Side-chain changes in a minibinder against a lipocalin-like protein

The target is a lipocalin-like domain-containing protein from Flavobacteriaceae.

Target sequence: MKKILLKINLLTLLTLVISCTENDDNSSNVDLIIGKWEYSTQYENDIQFTQNDCQPSTIEFTSNGNRTDKYYDQNLANECVLVDNVNLTWTKINNNTYQFNQNGDIYTENVTFENGNNKLILESSDDDGNGNVIIYKFVYNRIN

Starting binder sequence: MKPVEFEIRVNEADIPPGVLEAAKRAVEERPDKYEEALLVDYSPELNAVMLFLKLKGSKGRFYDVYVVQIEDGRVLVRKERRIRLG

Co-folded model of the target and the binder:
């Protein structure tokens, strides 16, 4: 567990440093969703709560159509660790709808930008396992 | 009937067979609700594992978090919360 967390952190830091660019030269053609976003809060049928007290989970969208999700949570020893690190692809379908593909599992979410395009809201609906519809909203703040 | 897909995301060799069997049984006892199970942590101190169980038919990445613990030969299964991975 500690070995895996250290290795993941080292690889993440190296990738970020090597791959990062601070230039905004292409801003006129850039989808507003592109960038890195950190989890803030969520709603289920308008009831607000948060997942945990660890570092915020992140979503990074890149212009080549890649999405990278990183999820942090407390393990059984109450240590915050990287639990999940997945790659998806994304495509904008229309102004409010994005399509995602995770290893052939294709779904769409409604997307809203707020607070001067510094807040991302992902909305979808799903079954709660008992036949009731739950409307999920996940709120992210832009980081860099 | 489709069995729940079970994936281990830690070193399986670190998990005692009895704890691993208890985790698999807890998942198998809930086949109508879940389609996927991720074993994401093991605590030797607690003799427990943490599972993320994906709701059947979910198009998002929504999971229920379970803890399965063996204490004094008893299997304790606790549902903690619902999360979205990513």
């Amino acid at each position: 567990m500690k070995k895996i967390l250290l290795k993941i952190n080292l690889l993440t830091l190296l990738t970020l440093v090597i791959s990062c660019t601070e230039n905004d030269d292409n801003s006129s053609n850039v989808d507003l969703i592109i960038g890195k976003w950190e989890y803030s809060t969520q709603y289920e049928n308008d009831i607000q709560f948060t997942q945990n007290d660890c570092q915020p989970s992140t979503i990074e969208f890149t212009s080549n159509g890649n999405r990278t999700d990183k999820y942090y949570d407390q393990n059984l020893a109450n240590e915050c660790v990287l639990v999940d690190n997945v790659n998806l692809t994304w495509t904008k379908i229309n102004n409010n709808t994005y399509q995602f593909n995770q290893n052939g599992d294709i779904y769409t979410e409604n997307v809203t930008f707020e607070n001067g395009n510094n807040k991302l809201i992902l909305e979808s609906s799903d079954d709660d396992g008992n036949g009731n519809v739950i409307i999920y909203k996940f709120v992210y703040n832009r980081i860099n | 009937m489709k069995p729940v897909e079970f994936e281990i995301r830690v070193n399986e060799a670190d998990i005692p067979p009895g704890v691993l069997e208890a985790a698999k049984r807890a998942v198998e006892e809930r086949p109508d609700k879940y389609e996927e199970a991720l074993l994401v942590d093991y605590s030797p101190e607690l003799n427990a594992v943490m599972l993320f169980l994906k709701l059947k038919g979910s198009k998002g990445r929504f999971y229920d978090v379970y803890v399965v613990q063996i204490e004094d030969g008893r299997v304790l299964v606790r549902k903690e919360r619902r999360i979205r991975l990513g």

All structures and binding outcomes here are computed predictions, and none is an assay measurement.

(1) With binder Arg9 changed to Lys and Asp41 to Met, predicted binding is weaker than for the starting sequence, which remains the working design. Lys9 keeps the positive charge but loses the salt bridge to target Asp84. Met41 lies against target Asn75 and Val83, but cannot replace the aspartate's hydrogen bond to the backbone of target Leu76. Either lost polar contact could account for the drop.

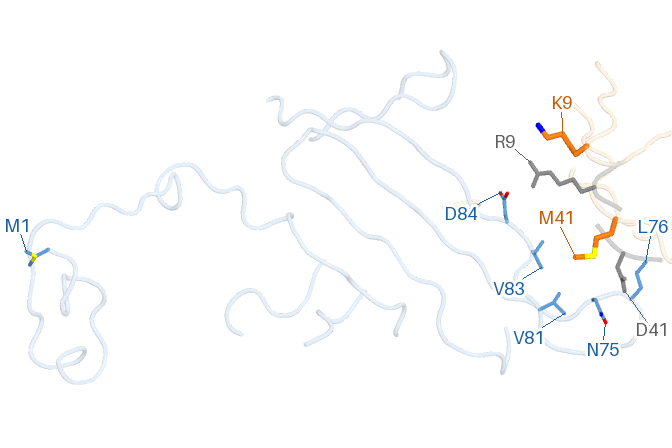
Asp41 to Met and Arg9 to Lys near target Asn75, Leu76, Val83 and Asp84, with old side chains gray, new ones orange and target residues blue. These views use one predicted model apiece and draw its polar contacts as dashes; the description keeps to bonds found in a majority of the models.

(2) Changing binder Asp41 to Phe and Arg61 to Asp gives a variant that scores below the working design. Phe41 still rests on target Asn75 and Leu76 but lacks the backbone hydrogen bond. Asp61 trades salt bridges with target Asp69 and Asp84 for a hydrogen bond to target Tyr107. A negative charge probably suits this acidic patch poorly, although the two changes are not separated.

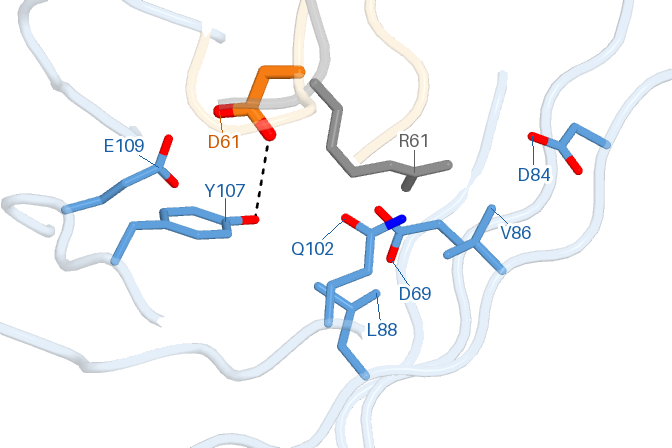
Arg61 to Asp, with target Asp69, Asp84, Gln102 and Tyr107.

(3) Binder Val40 to Trp together with Phe62 to Ile ranks higher and becomes the working design. In the binder's second strand, valine only grazes target Val83, whereas the broad indole covers target Asn75, Val81 and Val83. Ile62, in the fourth strand, keeps the hydrophobic contact with target Tyr136 and Phe138 but leaves Asp126. Binder Arg81 and Arg82 also gain polar contacts with target Gln51, Gln42 and Glu44. Either change could be responsible for the gain.

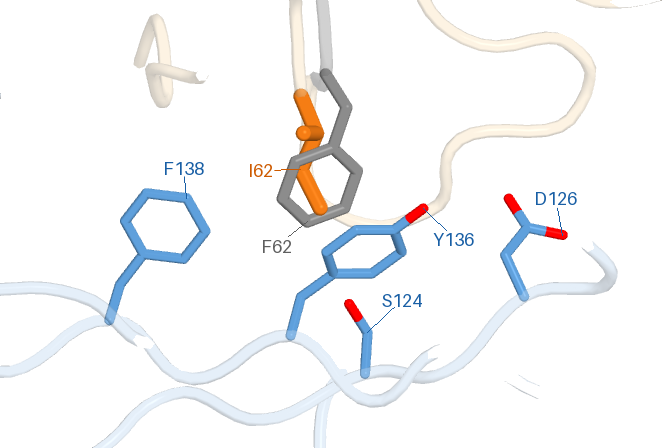
Phe62 to Ile, with target Asp126, Tyr136 and Phe138.

(4) Predicted binding is weaker when binder Phe52 changes to Gln and Arg84 to Pro. The polar Gln52 gives up the ring's packing against target Tyr71 and Val83. Pro84 still touches target Phe138 but loses the salt bridge to Glu109, and proline generally fits poorly in a strand. The binder also shifts on the target, and its Arg61, Arg81 and Arg82 lose hydrogen bonds.

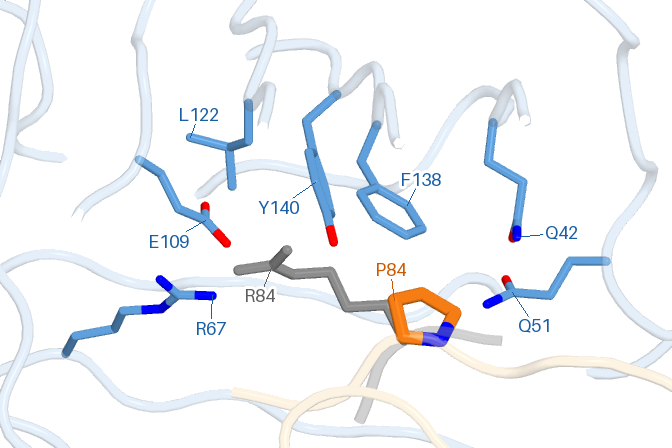
Arg84 to Pro, with target Gln42, Glu109, Leu122 and Phe138.

(5) The variant with binder Arg81 to Val and Gly86 to Asp ranks far lower. It has no reliably predicted placement on the target, so its contacts cannot be read. In the working design, Arg81 forms a salt bridge with target Asp73 and a hydrogen bond to the Gln51 backbone, and valine's side chain can make neither. Asp86 would add negative charge near target Asp69, another plausible cost.

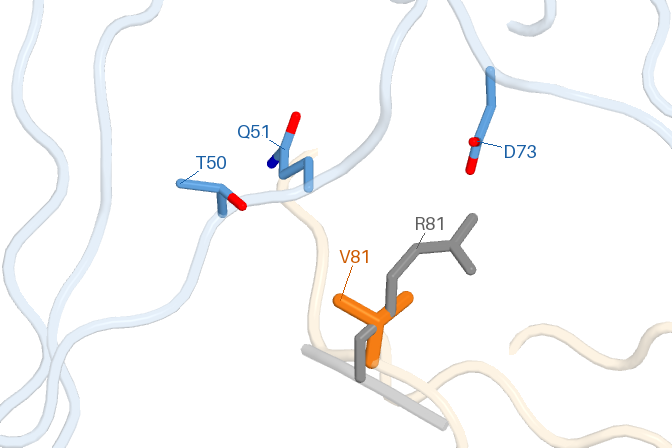
Arg81 to Val, laid onto the working design's pose, with target Thr50, Gln51 and Asp73.

(6) Binder Pro31 to Ile and Trp40 to Val leave predicted binding about the same, and the working design is kept. Position 31 is in a loop with no lasting target contact. Val40 loses most of the tryptophan's packing, and the polar contacts that binder Arg81 and Arg82 gained in variant 3 disappear. That these losses cost so little suggests Ile62 may have mattered more in that variant.

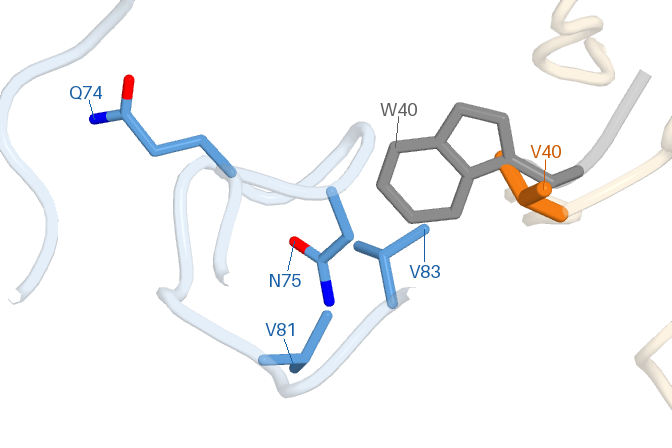
Trp40 to Val, with target Asn75, Val81 and Val83.

(7) With binder Trp40 to His and Arg82 to Gln, the variant scores level with the working design, which stays. The smaller His40 ring reaches only target Val83. Gln82 replaces the salt bridge to target Glu44 with a hydrogen bond, keeps the backbone bond to Gln42, adds one to Gln51, and lies against Phe49 and Tyr136. A neutral polar side chain appears adequate here.

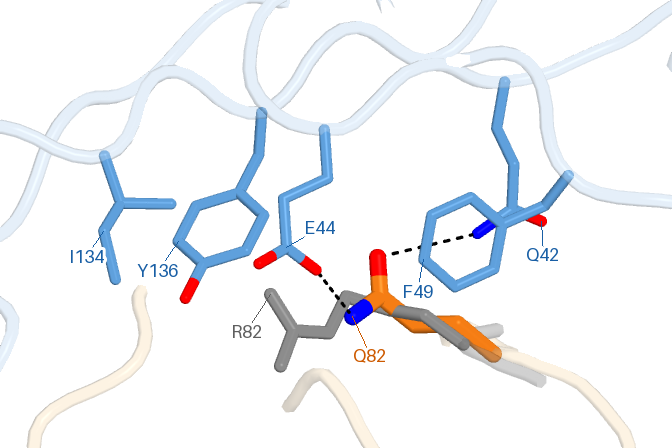
Arg82 to Gln, with target Gln42, Glu44, Phe49 and Tyr136.

(8) Binder Glu36 to Asn plus Arg82 to Lys makes no clear difference to predicted binding, and neither is kept. Position 36 stays clear of the target. Lys82 retains the backbone hydrogen bond to target Gln42 and the packing on Tyr136 but does not pair with Glu44, again suggesting that this salt bridge is dispensable.

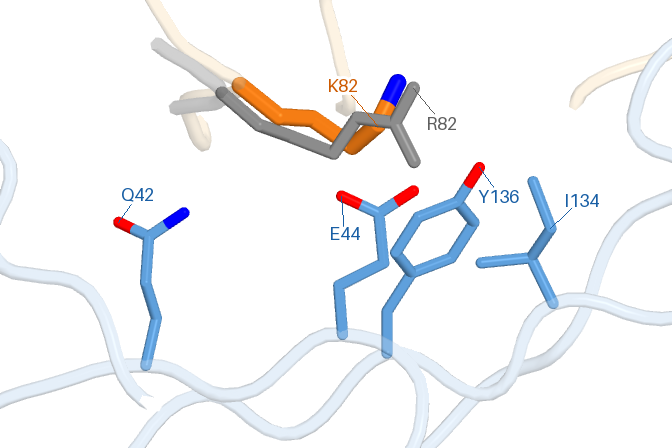
Arg82 to Lys, with target Gln42, Glu44 and Tyr136.

(9) Changing binder Glu7 to Tyr and Ile83 to Val leaves the ranking essentially unchanged, so the working design stands. Neither residue at position 7 holds a contact with the target. Val83 of the binder, one carbon smaller, loses target Gln51 but stays on the Tyr71 ring, which may be the contact that matters.

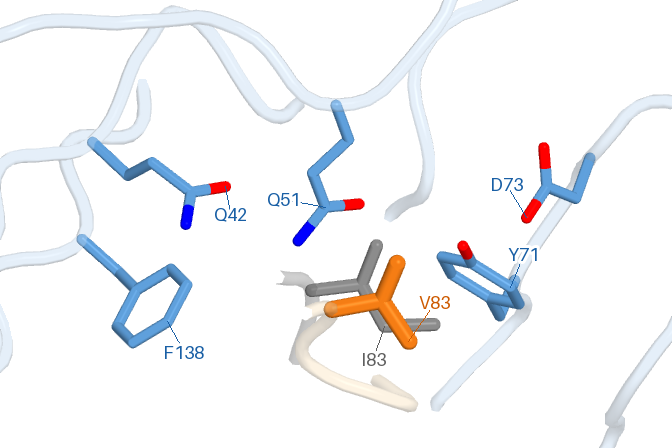
Ile83 to Val, with target Gln51 and Tyr71.

(10) Binder Met50 to Ala with Gly86 to Arg scores about the same and is not adopted. Even alanine's methyl group reaches target Leu76. At the binder's C-terminus, Arg86 lies along target Val86 and Gln102 and makes a backbone hydrogen bond to Tyr107. Lost contacts from binder Trp40 to target Val81 and from binder Arg61 to target Gln102 may offset these additions.

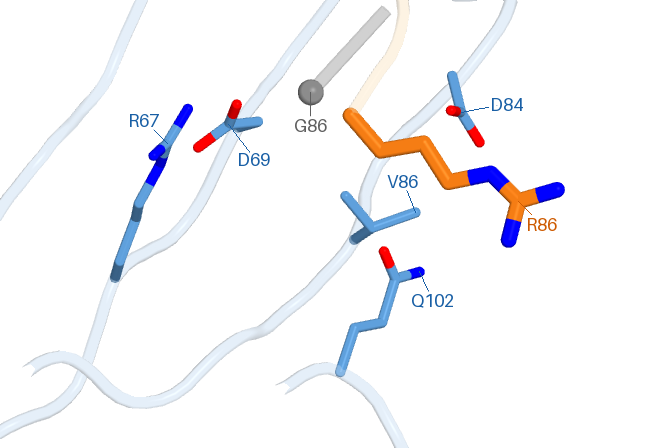
Gly86 to Arg, with target Asp69, Val86 and Gln102.

(11) Predicted binding holds roughly steady with binder Met50 to Ala and Phe52 to Tyr, and the working design is retained. Ala50 again touches target Leu76. Tyr52 stays against target Val83 and exchanges packing on Tyr71 for a hydrogen bond to Asp73, apparently an even trade.

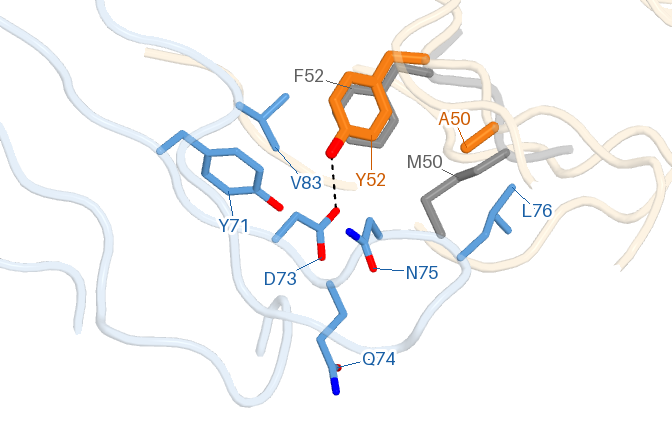
Phe52 to Tyr and Met50 to Ala, with target Tyr71, Asp73, Leu76 and Val83.

(12) When binder Leu53 changes to Ile and Arg84 to Lys, predicted binding is stronger, and this variant becomes the working design. Lys84 keeps the salt bridge to target Glu109 and the packing on Phe138, and in this model it avoids the arginine's close approach to the positive target Arg67. Less repulsion is a plausible explanation. Ile53 has no steady target contact, but a β-branched residue could help by stabilizing its strand.

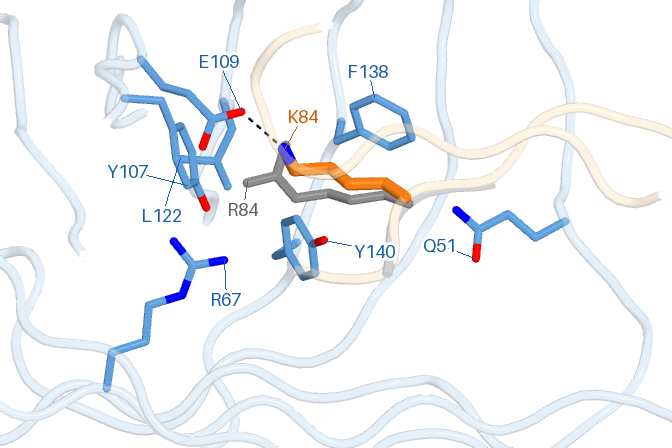
Arg84 to Lys, with target Arg67, Glu109, Leu122 and Phe138.

(13) Binder Tyr42 to Glu, Leu85 to Val and Gly86 to Ile together score far below the working design. Position 42 only brushes target Leu76 either way, though glutamate adds negative charge near an acidic target. Val85 keeps target Tyr71 but no longer reaches Asp84. Ile86 gives up a backbone hydrogen bond to target Arg67 and lies against Ile59 and Tyr140 instead, and binder Arg9 loses its bond to the target's Val83 backbone. These differences do not clearly explain so large a drop.

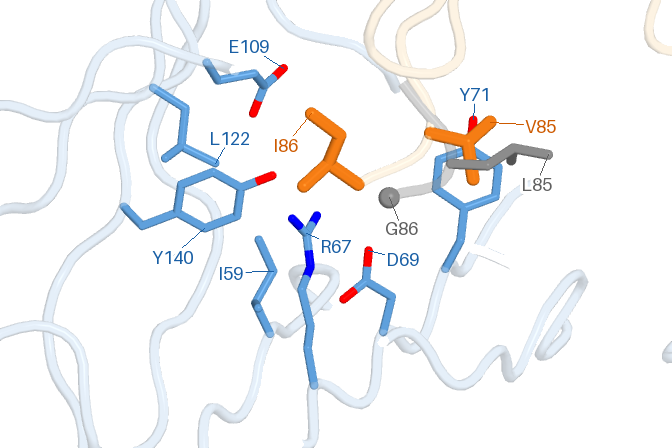
Gly86 to Ile and Leu85 to Val, with target Ile59, Arg67, Tyr71 and Tyr140.

(14) The variant carrying binder Trp40 to Val and Lys84 to Arg ranks lower. Val40 loses all the packing on target Asp73, Asn75, Val81 and Val83. Arg84 keeps target Glu109 and adds contacts with Leu122 and Tyr140, but again sits close to Arg67. Because Val40 was tolerated in variant 6, the arginine is the likelier cause, though it is not tested alone.

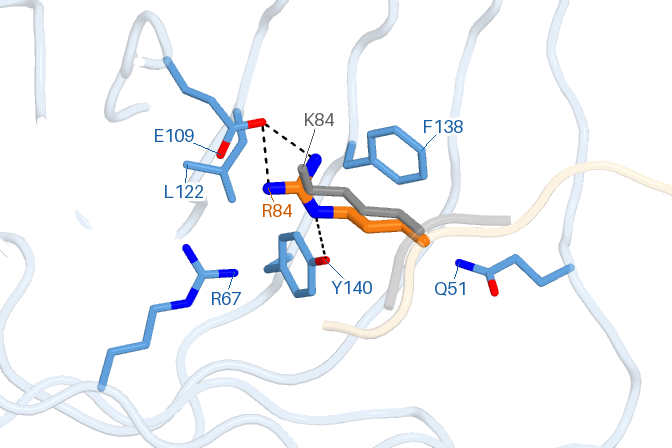
Lys84 to Arg, with target Arg67, Glu109, Phe138 and Tyr140.

(15) Binder Arg9 to Met, Leu46 to Val and Ile83 to Pro give weaker predicted binding. Met9 loses both the salt bridge to target Asp84 and the hydrogen bond to the target's Val83 backbone. Val46 loses a marginal contact with target Leu76. Pro83 preserves the packing on target Gln51 and Tyr71, so any cost there may come from strain in the strand. As in variant 1, the drop accompanies removal of Arg9.

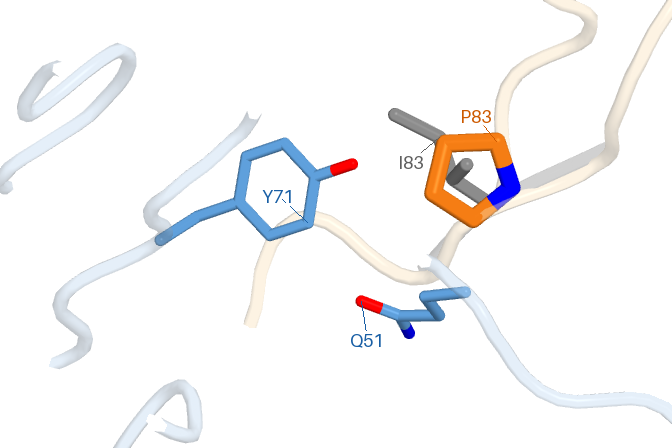
Ile83 to Pro, with target Gln51 and Tyr71.

(16) With binder Met50 to Leu and Lys54 to Val, the variant scores below the working design. Leu50 keeps target Leu76 and adds Asn75, but Val54 cannot make the lysine's salt bridge to target Asp105. The binder shifts, and its Arg9 loses hold of target Val83 and Asp84. Since position 50 tolerated alanine, the lost charge is the more likely cause.

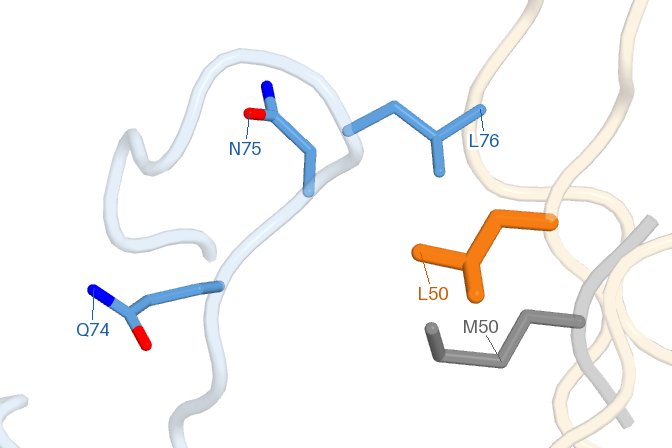
Met50 to Leu, with target Gln74, Asn75 and Leu76.

(17) Binder Met50 to Lys, Phe52 to Leu and Ile83 to Val rank higher and are carried into the working design. Lys50 still lays its hydrocarbon chain on target Leu76, while its amine adds a salt bridge to Asp73 and a hydrogen bond to the Gln74 backbone. Binder Leu52 and Val83 each make fewer contacts but stay on target Tyr71. Binder Arg61 gains a salt bridge with target Asp105 and loses the one with Asp84. Lys50 is the most plausible source of the gain, although no variant isolates it.

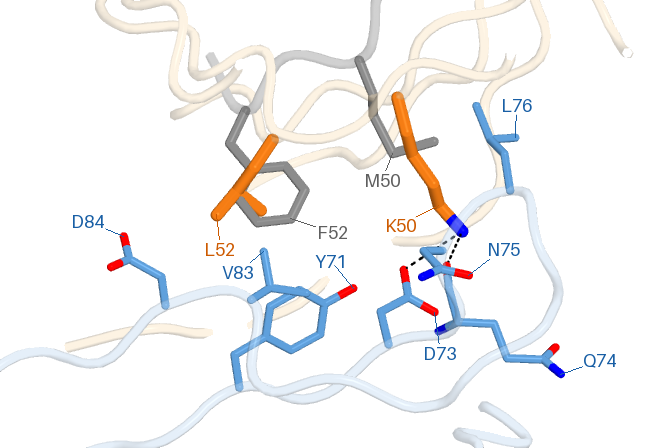
Met50 to Lys and Phe52 to Leu, with target Tyr71, Asp73, Gln74 and Leu76.

Variant 17 is the best design overall and ranks far higher than the start, with a confidently predicted interface. It carries Trp40, Lys50, Leu52, Ile53, Ile62, Val83 and Lys84.

Final binder sequence: MKPVEFEIRVNEADIPPGVLEAAKRAVEERPDKYEEALLWDYSPELNAVKLLIKLKGSKGRIYDVYVVQIEDGRVLVRKERRVKLG

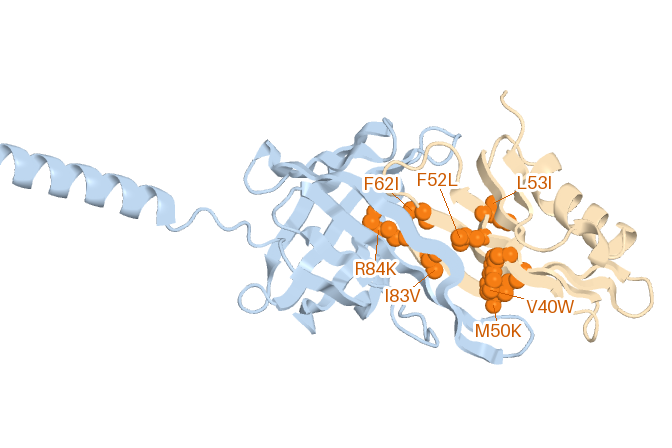
The whole final complex, with the target pale blue, the binder pale orange and the side chains that differ from the start as orange spheres.

The predictions favor a binder that meets this acidic target with positive side chains and covers its exposed hydrophobic residues. Binder Lys50 and Arg81 pair with target Asp73, Arg61 with Asp105, and Lys84 with Glu109. Lysine appears preferable to arginine at position 84, although it too lies near target Arg67 in the final model. Binder Arg9 and Asp41 hydrogen-bond to the target backbone at Val83 and Leu76, and every variant replacing either ranks lower, as does the one replacing Lys54, always alongside other changes.

For packing, moderately sized aliphatic side chains appear sufficient: binder Leu52, Val83 and Leu85 on target Tyr71, and binder Ile62 on target Tyr136 and Phe138. Binder Trp40 adds contact without being clearly required, and position 82 accepts arginine, lysine or glutamine. The predictions argue against removing the positive charges at binder positions 9, 54, 61, 81 and 84, adding acidic residues at 42, 61 or 86, and placing proline at 83 or 84 in the last strand, with the caution that each was tried only in combination.